An arginine set among acidic side chains marks this site on PagP, the lipid A acyltransferase of Yersinia pseudotuberculosis serotype IB. The binder is a nanobody, numbered sequentially rather than by an antibody scheme. All structures and all verdicts on binding are computed, not measured.

Target: DTPSVGVSKGQESLQPAAEGNLWQRLIRNVSLAWNSPHQELYIPVNTWHNRWTYDDEKIASYNERPWGVGYGKYRYDEDNNWHSVYAMAFMDSHNRVEPILGYGYQKMWIPGEREGWRFGAGFTASITARYEYHYIPLPLPLPLISIEYNRLSLQTTYIPGTYNNGNVLFTWIRWQF

Starting nanobody: EVQLVESGGGLVQPGGSLRLSCAASGFTFSLYFMSWVRQAPGKGLEWIGEISPIGDTDYNPSLKSLVTISRDNSKNTLYLQMNSLRAEDTATYYCTAIIPPLPGMGGIFDYWGQGTTVTVSS

This is the structural model for those sequences.
Amino acid sequence: DTPSVGVSKGQESLQPAAEGNLWQRLIRNVSLAWNSPHQELYIPVNTWHNRWTYDDEKIASYNERPWGVGYGKYRYDEDNNWHSVYAMAFMDSHNRVEPILGYGYQKMWIPGEREGWRFGAGFTASITARYEYHYIPLPLPLPLISIEYNRLSLQTTYIPGTYNNGNVLFTWIRWQF
Amino acid sequence: EVQLVESGGGLVQPGGSLRLSCAASGFTFSLYFMSWVRQAPGKGLEWIGEISPIGDTDYNPSLKSLVTISRDNSKNTLYLQMNSLRAEDTATYYCTAIIPPLPGMGGIFDYWGQGTTVTVSS
């Protein structure tokens, strides 16, 4: 951090690019979530394929209730926004493990108490790997929305797509403990 | 530039067999799930099947006994073998390519070919 002319040593730089560049903010938020004492369990619920863009026969070839589990550490920051670092794993229909690691962020709307209803929208920056790609990591940035009450959250992402590809809602439960 | 070019279509008599090819370029073929889709005149799209990068296939159950999908990653080519063809198999046949990061979910790089026309007529 190189101070501009006239800034005394020991003060934080006011240059937004050096303090606020995307990677620096991401690393800081990941670190804060990683060091959080707060934990939550992720339980997959459903994958829903849009019946208007898929052949029924192709939907029948998928398991829309995948078997899996996940674990994350979370925090709500000063503005009540949700941050999480998480790992999830699923079994696909060929008995192969499908791992996901990631960071989640949601802006939260909390009309009453924090222990009451909370509503969120944001994104996850994740990496996934499949046996079919020899577990080569693939980036998977996805939008997030959630409806939350107390320790329980229902969180959904949407994967856009075309014919027989994408247009999937993937939903899981988070339990904060 | 990504290209998928189907070939091998044409006129075939009922009961005959035909092998379609899809030549791919401009992307790393060996990482993509490939699919065949067809569209009969005046009808919607019909999924035929797909093949994973490692050769696992899934088929439309109504077509499974009539078709075989294969791929040759060294030649960047996808194949569709069709047997016992009937008039209702007359259609334009398309190959597609995607990278789905999770099973059953969409991916980035959803590419389509221009199609090849198969006509089954006596």
């Amino acid at each position: 951090d190189t101070p501009s002319v006239g800034v005394s040593k020991g003060q934080e730089s006011l240059q937004p690019a050096a303090e606020g560049n995307l990677w620096q903010r991401l690393i800081r938020n990941v670190s804060l979530a990683w060091n959080s004492p707060h934990q939550e369990l992720y339980i997959p619920v459903n994958t829903w394929h849009n019946r208007w863009t898929y052949d029924d026969e192709k939907i029948a070839s998928y398991n829309e209730r995948p078997w899996g589990v996940g674990y994350g550490k979370y925090r709500y920051d000063e503005d009540n926004n949700w941050h999480s670092v998480y790992a999830m794993a699923f079994m696909d229909s060929h008995n192969r493990v499908e791992p996901i690691l990631g960071y989640g962020y949601q802006k939260m709307w909390i009309p009453g108490e924090r222990e009451g209803w909370r509503f969120g929208a944001g994104f996850t920056a994740s990496i996934t790997a499949r046996y079919e790609y020899h577990y080569i990591p693939l980036p998977l940035p996805l939008p997030l929305i959630s409806i939350e009450y107390n320790r329980l959250s229902l969180q959904t992402t949407y994967i856009p797509g075309t014919y027989n590809n994408g247009n999937v809602l993937f939903t899981w439960i988070r339990w904060q403990f | 530039e990504v290209q998928l070019v189907e070939s091998g279509g044409g006129l075939v008599q009922p009961g005959g067999s035909l092998r379609l090819s899809c030549a791919a370029s401009g992307f790393t073929f060996s990482l993509y799930f490939m699919s065949w889709v067809r569209q009969a005149p005046g009808k919607g799209l019909e999924w035929i099947g797909e093949i994973s990068p490692i050769g696992d296939t899934d088929y439309n159950p109504s077509l499974k006994s009539l078709v075989t999908i294969s791929r040759d990653n060294s030649k960047n080519t996808l194949y569709l073998q069709m047997n016992s063809l009937r008039a209702e198999d007359t259609a334009t046949y398309y190959c597609t390519a995607i990278i789905p990061p999770l099973p059953g979910m969409g991916g980035i790089f959803d590419y389509w070919g221009q199609g090849t026309t198969v006509t089954v007529s006596s």

The nanobody's CDR3 loop reaches onto the target's strands, while CDR1, CDR2 and the framework meet nearby loops and a helix. Each candidate makes replacements in the template, the best nanobody so far.

## Candidate 1

Leu102Trp enlarges a CDR3 residue resting against target Ile100 and Leu140. The candidate is predicted to bind worse. No reliable pose emerges; the indole may fit poorly in the loop as it stands.

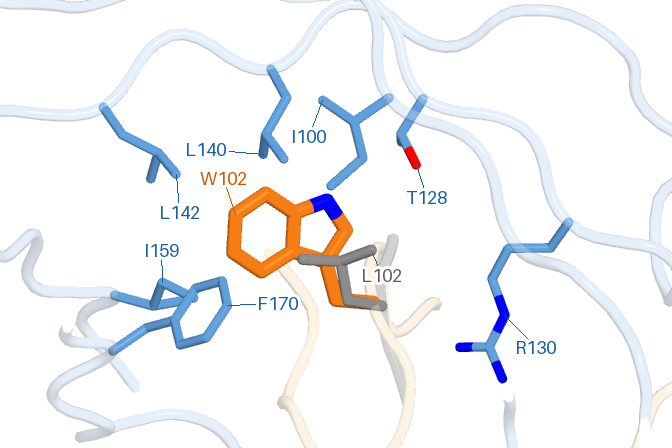
Leu102Trp, old side chain gray and new orange, with target Ile100, Leu140 and Phe170 in blue. Throughout, dashed lines are the polar contacts of just the one model drawn; the text counts only contacts that most of the models share.

## Candidate 2

Glu50Ile + Met105Thr changes the CDR2 partner of target Lys58 and a CDR3 contact with target Ile159 and Phe170. The pair is computed to be unfavorable. Its placement is uncertain, and losing either the salt bridge or the hydrophobic packing could be responsible.

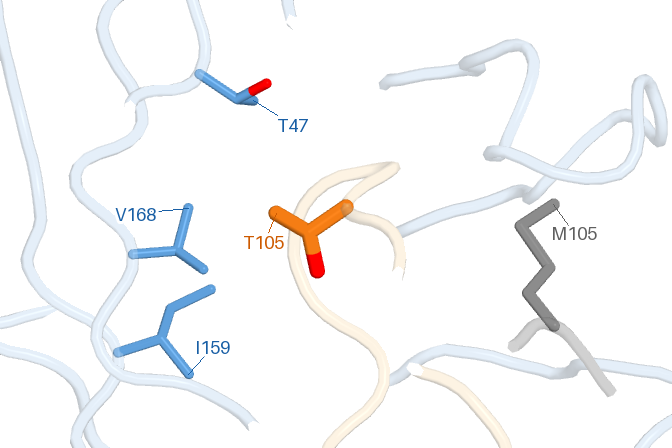
Met105Thr near target Thr47, Ile159 and Val168, with the old binder overlaid on the new pose.

## Candidate 3

Leu31Trp + Gly104His + Gly107Thr alters a CDR1 leucine grazing target Tyr133 and Ile136, and CDR3 glycines whose backbones hydrogen-bond to target His49 and Asn165. It is probably inferior by the score. Without a dependable pose, the cause stays open.

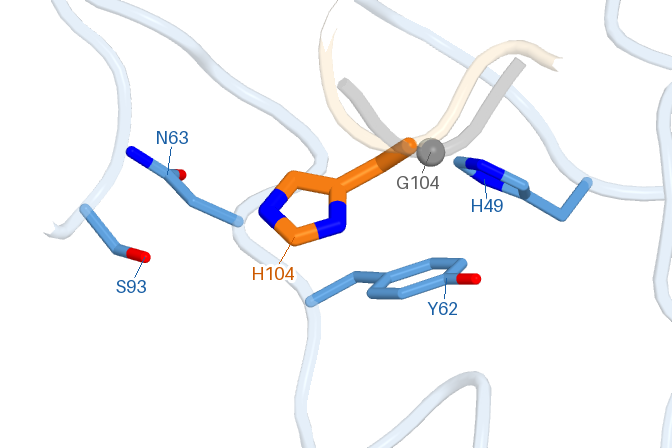
Gly104His beside target His49, Tyr62, Asn63 and Ser93.

## Candidate 4

Ile98Ala + Pro100Gly + Leu102Phe changes CDR3 residues that respectively touch target Asn165, bond to Arg130 and Tyr133, and meet Ile100 and Leu140. Predicted binding is about unchanged, and the template stays. Gly100 keeps the backbone bonds, while Phe102 bonds to target Arg130 and reaches Leu142, Ile159 and Phe170. Reduced packing at target Asn165, Tyr133 and Tyr163 may offset this.

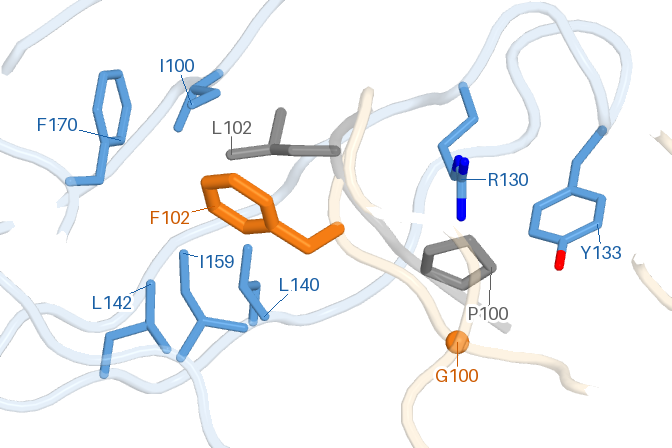
Leu102Phe + Pro100Gly with target Arg130, Tyr133, Leu140 and Phe170.

## Candidate 5

Leu102Tyr + Gly107Arg replaces the leucine against target Ile100 and Leu140 and the glycine bonded to target Asn165. It is predicted to bind worse. No pose is trustworthy, but burying a hydroxyl or accommodating arginine could be costly.

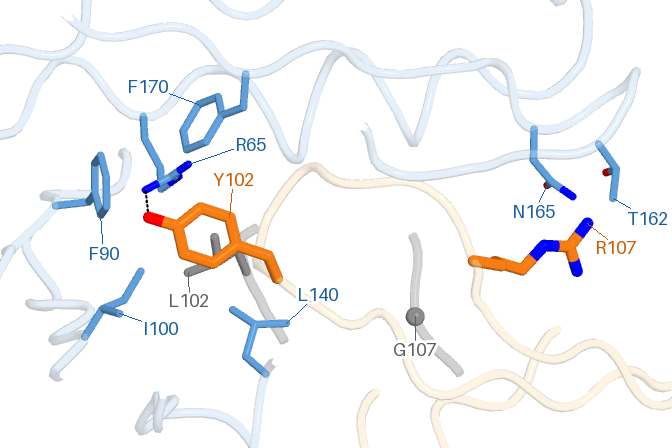
Leu102Tyr + Gly107Arg with target Phe90, Ile100, Leu140 and Asn165.

## Candidate 6

Pro103Thr + Gly104Phe + Asp110Glu falls within CDR3. The proline lies against target Asp92, Glu98 and Arg130, the glycine bonds to target His49, and the aspartate to target Thr162 and Asn165. Slightly superior by the score, this becomes the template.

Thr103 hydrogen-bonds to target Glu98 and Arg130, Phe104 settles against target Thr47, Pro66, Phe90 and Phe170, and Glu110 keeps the aspartate's partners. Both new bonding and nonpolar burial may contribute.

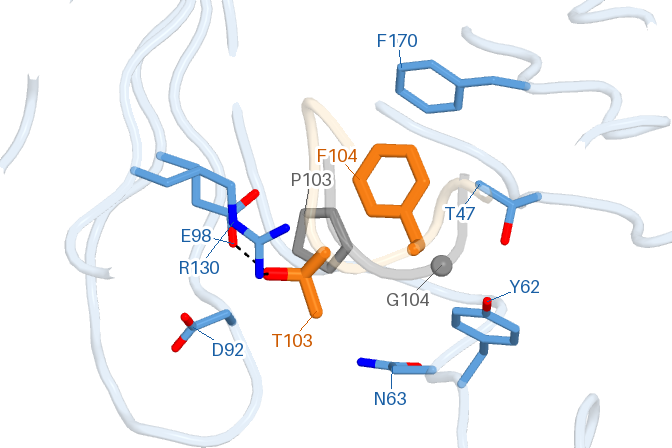
Gly104Phe + Pro103Thr with target Thr47, Glu98, Arg130 and Phe170.

## Candidate 7

Leu102Trp + Thr103Asp changes the leucine, now against target Ile100, Thr128 and Leu140, and the threonine bonded to target Glu98 and Arg130. The pair is computed to be slightly favorable and is carried forward.

Trp102 adds contact with target Phe90 and Phe170 and bonds to Thr128 and Arg130. Asp103 forms a salt bridge with target Arg130, despite acidic Asp92 and Glu98 nearby. Since tryptophan fares poorly in candidate 1, its effect seems to depend on its neighbors.

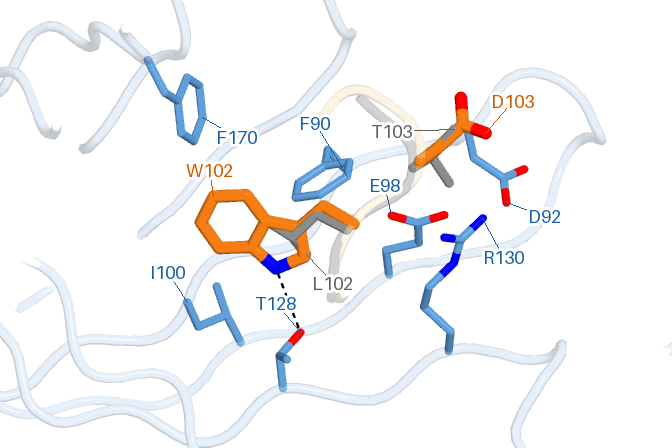
Leu102Trp + Thr103Asp among target Phe90, Asp92, Glu98, Thr128 and Arg130.

## Candidate 8

Leu31Met + Pro101Gln + Trp102Lys alters a marginal contact with target Tyr133, the proline on target Leu140, and the indole among the strands. Predicted binding is far worse. The model finds no convincing pose; placing lysine's charge in a hydrophobic patch is one plausible cause.

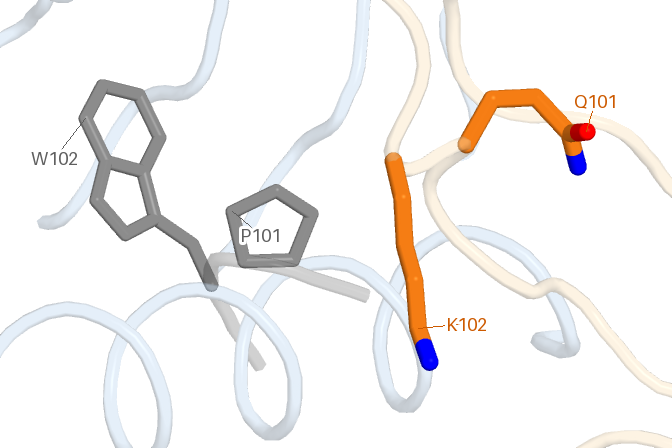
Trp102Lys + Pro101Gln, with the old binder overlaid on the new pose and no target residue near enough to draw.

## Candidate 9

Glu50Trp + Asp103Arg replaces the acids paired with target Lys58 and Arg130. It is far inferior by the score. Contacts cannot be assigned reliably, but neither salt bridge can survive, and the new arginine may repel target Arg130.

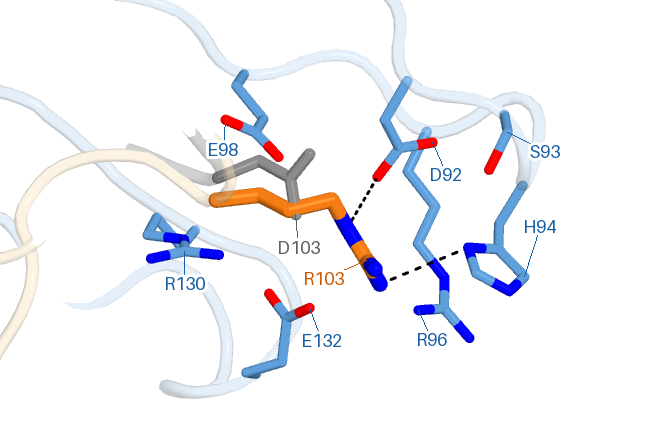
Asp103Arg near target Asp92, Arg96, Glu98 and Arg130.

## Candidate 10

Trp102His + Phe104Ile exchanges the rings that share target Phe90 and Phe170. The result is computed to be slightly unfavorable. His102 bonds to target Glu98 but leaves Thr128, Leu140 and Phe170, while Ile104 gains target Ile159 but loses Tyr62, Pro66 and Phe90. Smaller side chains probably cover this surface less fully.

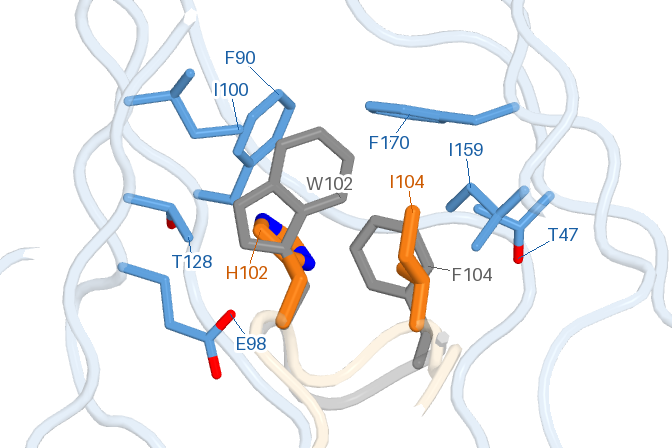
Trp102His + Phe104Ile with target Phe90, Glu98, Ile159 and Phe170.

## Candidate 11

Phe33Asp + Pro101Leu + Trp102Phe changes the CDR1 ring against target Arg130, Glu132 and Tyr133, plus CDR3 neighbors that both touch target Leu140. It is predicted to bind worse.

Asp33 holds no lasting contact, and binder Pro53 leaves target Glu132 and Tyr133. Leu101 still meets target Leu140, and Phe102 touches target Glu98, Ile100 and Leu140. Lost packing on the target loop may explain the decline.

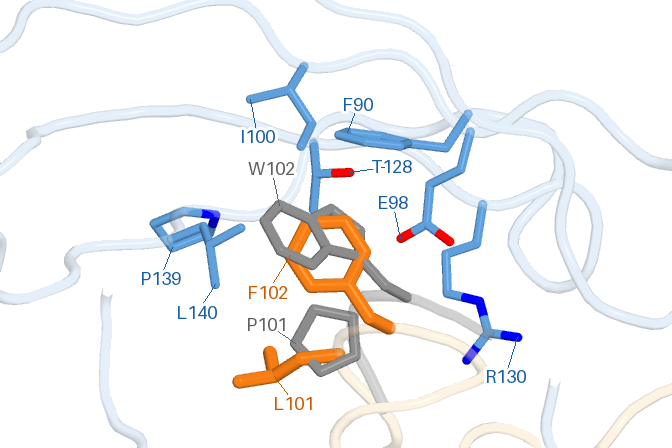
Trp102Phe + Pro101Leu with target Glu98, Ile100 and Leu140.

## Candidate 12

Trp102Phe alone replaces the indole touching target Phe90, Ile100, Thr128, Leu140 and Phe170. It is predicted to bind better and becomes the template.

Phe102 keeps most of that packing and adds target Glu98, giving up Phe170 and the Thr128 hydrogen bond. The smaller ring may simply fit more easily. This points to Phe33Asp, Pro101Leu or both as the liability in candidate 11.

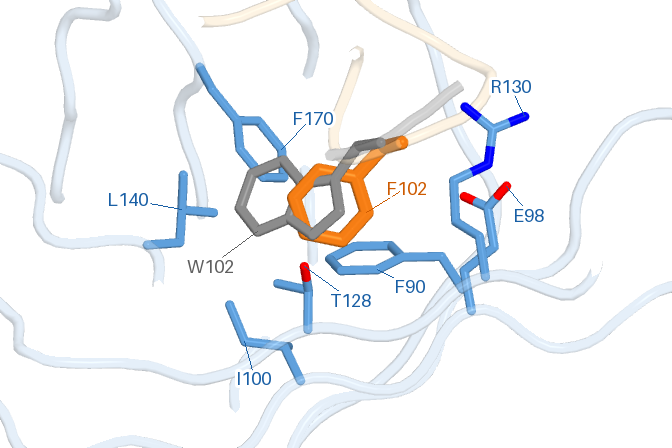
Trp102Phe among target Phe90, Glu98, Ile100, Thr128 and Leu140.

## Candidate 13

Pro100Asp changes a residue whose backbone bonds to target Arg130 and Tyr133. It is computed to be roughly neutral and is not retained. Asp100 keeps those bonds and adds a salt bridge to target Arg130, perhaps cancelled by packing lost elsewhere at target Thr128, Tyr133 and Asn165.

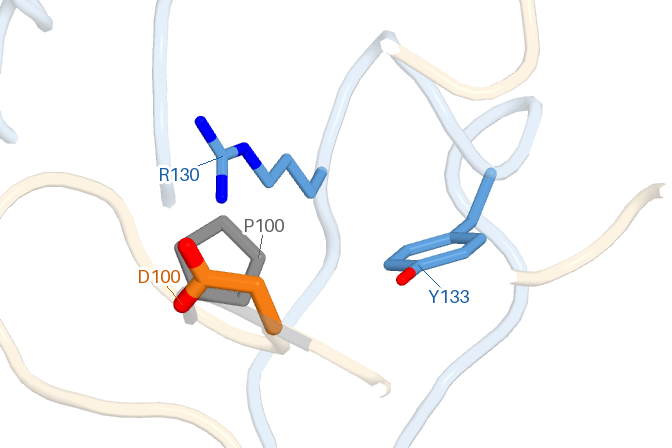
Pro100Asp beside target Arg130 and Tyr133.

## Candidate 14

Phe104Gly + Glu110Ser replaces the ring against target Thr47, Pro66, Phe90 and Phe170, and the acid bonded to target Thr162 and Asn165. By the score, the pair is inferior. Ser110 preserves the hydrogen bonds without the packing, and Gly104 offers only a backbone bond to target His49. Less buried surface is the likely cost.

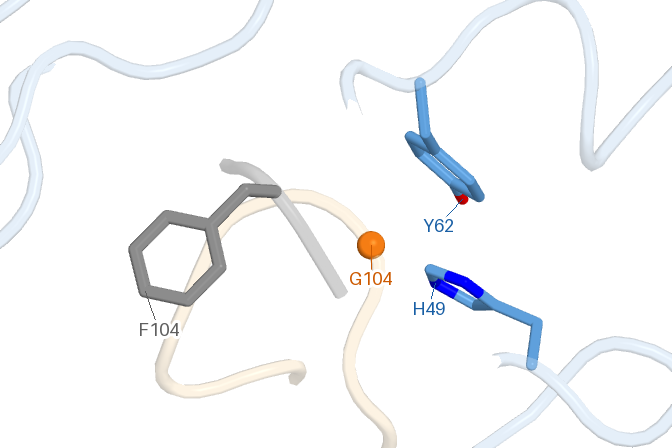
Phe104Gly near target His49 and Tyr62, with the old binder overlaid on the new pose.

## Candidate 15

Ile98Asn + Glu110Gln changes residues at either end of CDR3, both touching target Asn165, with the glutamate also bonded to target Thr162. The pair is computed to be favorable and becomes the template.

Asn98 only brushes target Asn164 and Asn165. Gln110 keeps the bond to target Thr162 and trades the one to Asn165 for one to the backbone of Tyr163. An amide can donate hydrogen bonds where a carboxylate cannot, which may help, though neither replacement is tested alone.

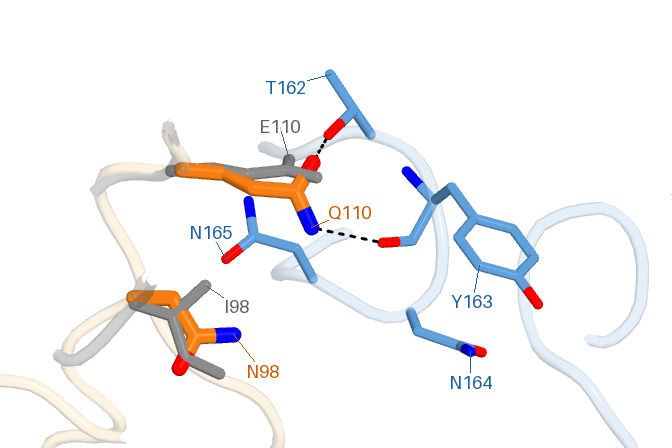
Glu110Gln + Ile98Asn with target Thr162, Tyr163, Asn164 and Asn165.

## Candidate 16

Gly106Phe + Gly107Gln adds side chains to CDR3 glycines whose backbones bond to target His49 and Gly166. The candidate is predicted to bind far worse. Phe106 meets target Lys58 and Tyr62, and both new residues bond to target Asn165, but framework Trp47 loses packing against target Asp55 and Glu57. The added bulk may displace the nanobody.

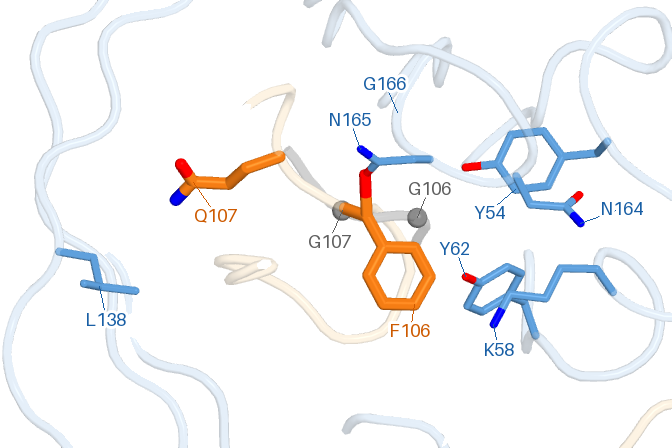
Gly106Phe + Gly107Gln with target Lys58, Tyr62, Asn165 and Gly166.

## Candidate 17

Phe104Gly alone replaces the ring against target Thr47, Pro66, Phe90 and Phe170. It is computed to be strongly unfavorable. Gly104 bonds to target His49, while framework Trp47 again loses packing on target Asp55 and Glu57. Backbone bonding apparently cannot substitute for the buried ring.

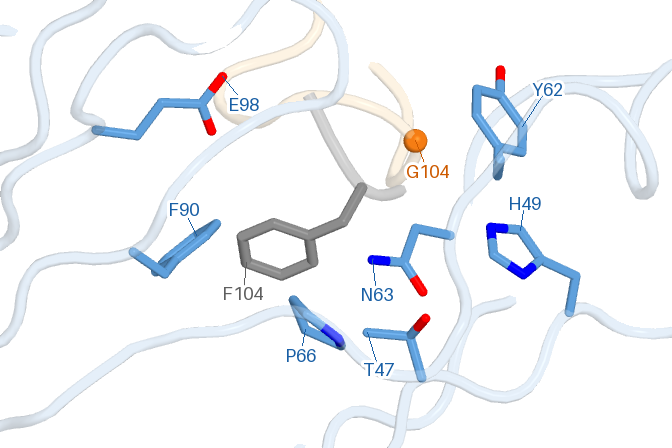
Phe104Gly with target Thr47, His49, Pro66 and Phe90.

## Candidate 18

Ile99Leu + Gln110Asp alters a CDR3 contact with target Tyr133 and Leu138, and the amide bonded to target Thr162 and Tyr163. It is far inferior by the score. Leu99 loses target Leu138, and Asp110 lacks the bond to the target Tyr163 backbone. Either loss could matter, as could the backbone bonds lost by binder Phe102 and Phe104.

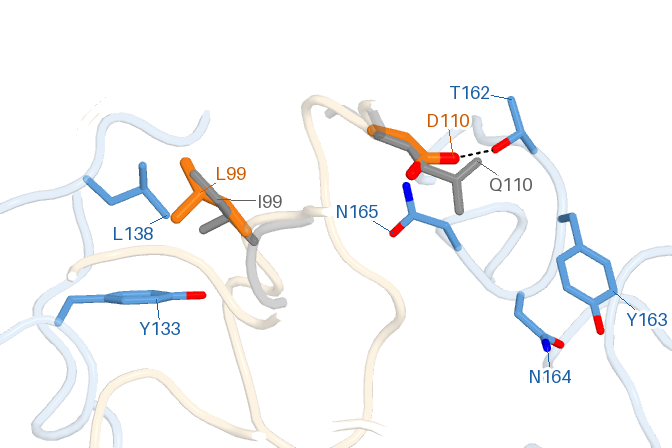
Gln110Asp + Ile99Leu with target Tyr133, Leu138, Thr162 and Tyr163.

## Candidate 19

Asp58Tyr + Gly106Pro changes a CDR2 residue skimming target Ser61 and the glycine bonded to target His49. Predicted binding is far worse. No credible pose results; proline may forbid a backbone shape that glycine allows, although the tyrosine cannot be excluded.

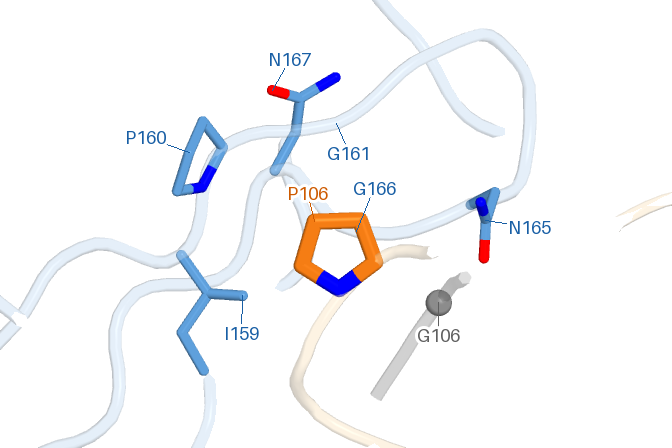
Gly106Pro near target Ile159, Asn165 and Gly166, with the old binder overlaid on the new pose.

## The resulting design

The best design is candidate 15, which carries Ile98Asn + Leu102Phe + Pro103Asp + Gly104Phe + Asp110Gln. It is predicted to bind far better than the start, with moderate confidence in the modelled interface.

Final nanobody: EVQLVESGGGLVQPGGSLRLSCAASGFTFSLYFMSWVRQAPGKGLEWIGEISPIGDTDYNPSLKSLVTISRDNSKNTLYLQMNSLRAEDTATYYCTANIPPFDFMGGIFQYWGQGTTVTVSS

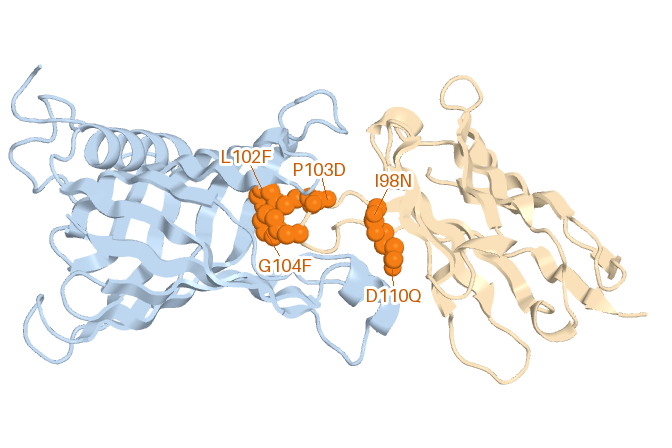
The final complex, target pale blue and binder pale orange, with side chains that differ from the start as orange spheres.

## What PagP wants from a binder

The predictions favor phenylalanines at binder positions 102 and 104, covering the hydrophobic strand surface around target Phe90. These have the most direct support, since single replacements rank phenylalanine above tryptophan at 102 and far above glycine at 104. With evidence only from combined replacements, the predictions also favor an aspartate at 103 facing target Arg130, and a glutamine at 110, accompanied by Asn98, bonding to target Thr162 and Tyr163.

Around this core, they favor keeping binder Phe33 and Ile99 against target Tyr133, binder Pro101 on target Leu140, binder Glu50 paired with target Lys58, and glycines at 106 and 107. The clearest thing to avoid is stripping the side chain from 104. Positive charge at 102 or 103 and bulky or rigid residues at 106 or 107 also appear only in candidates predicted to bind worse, though always alongside other changes.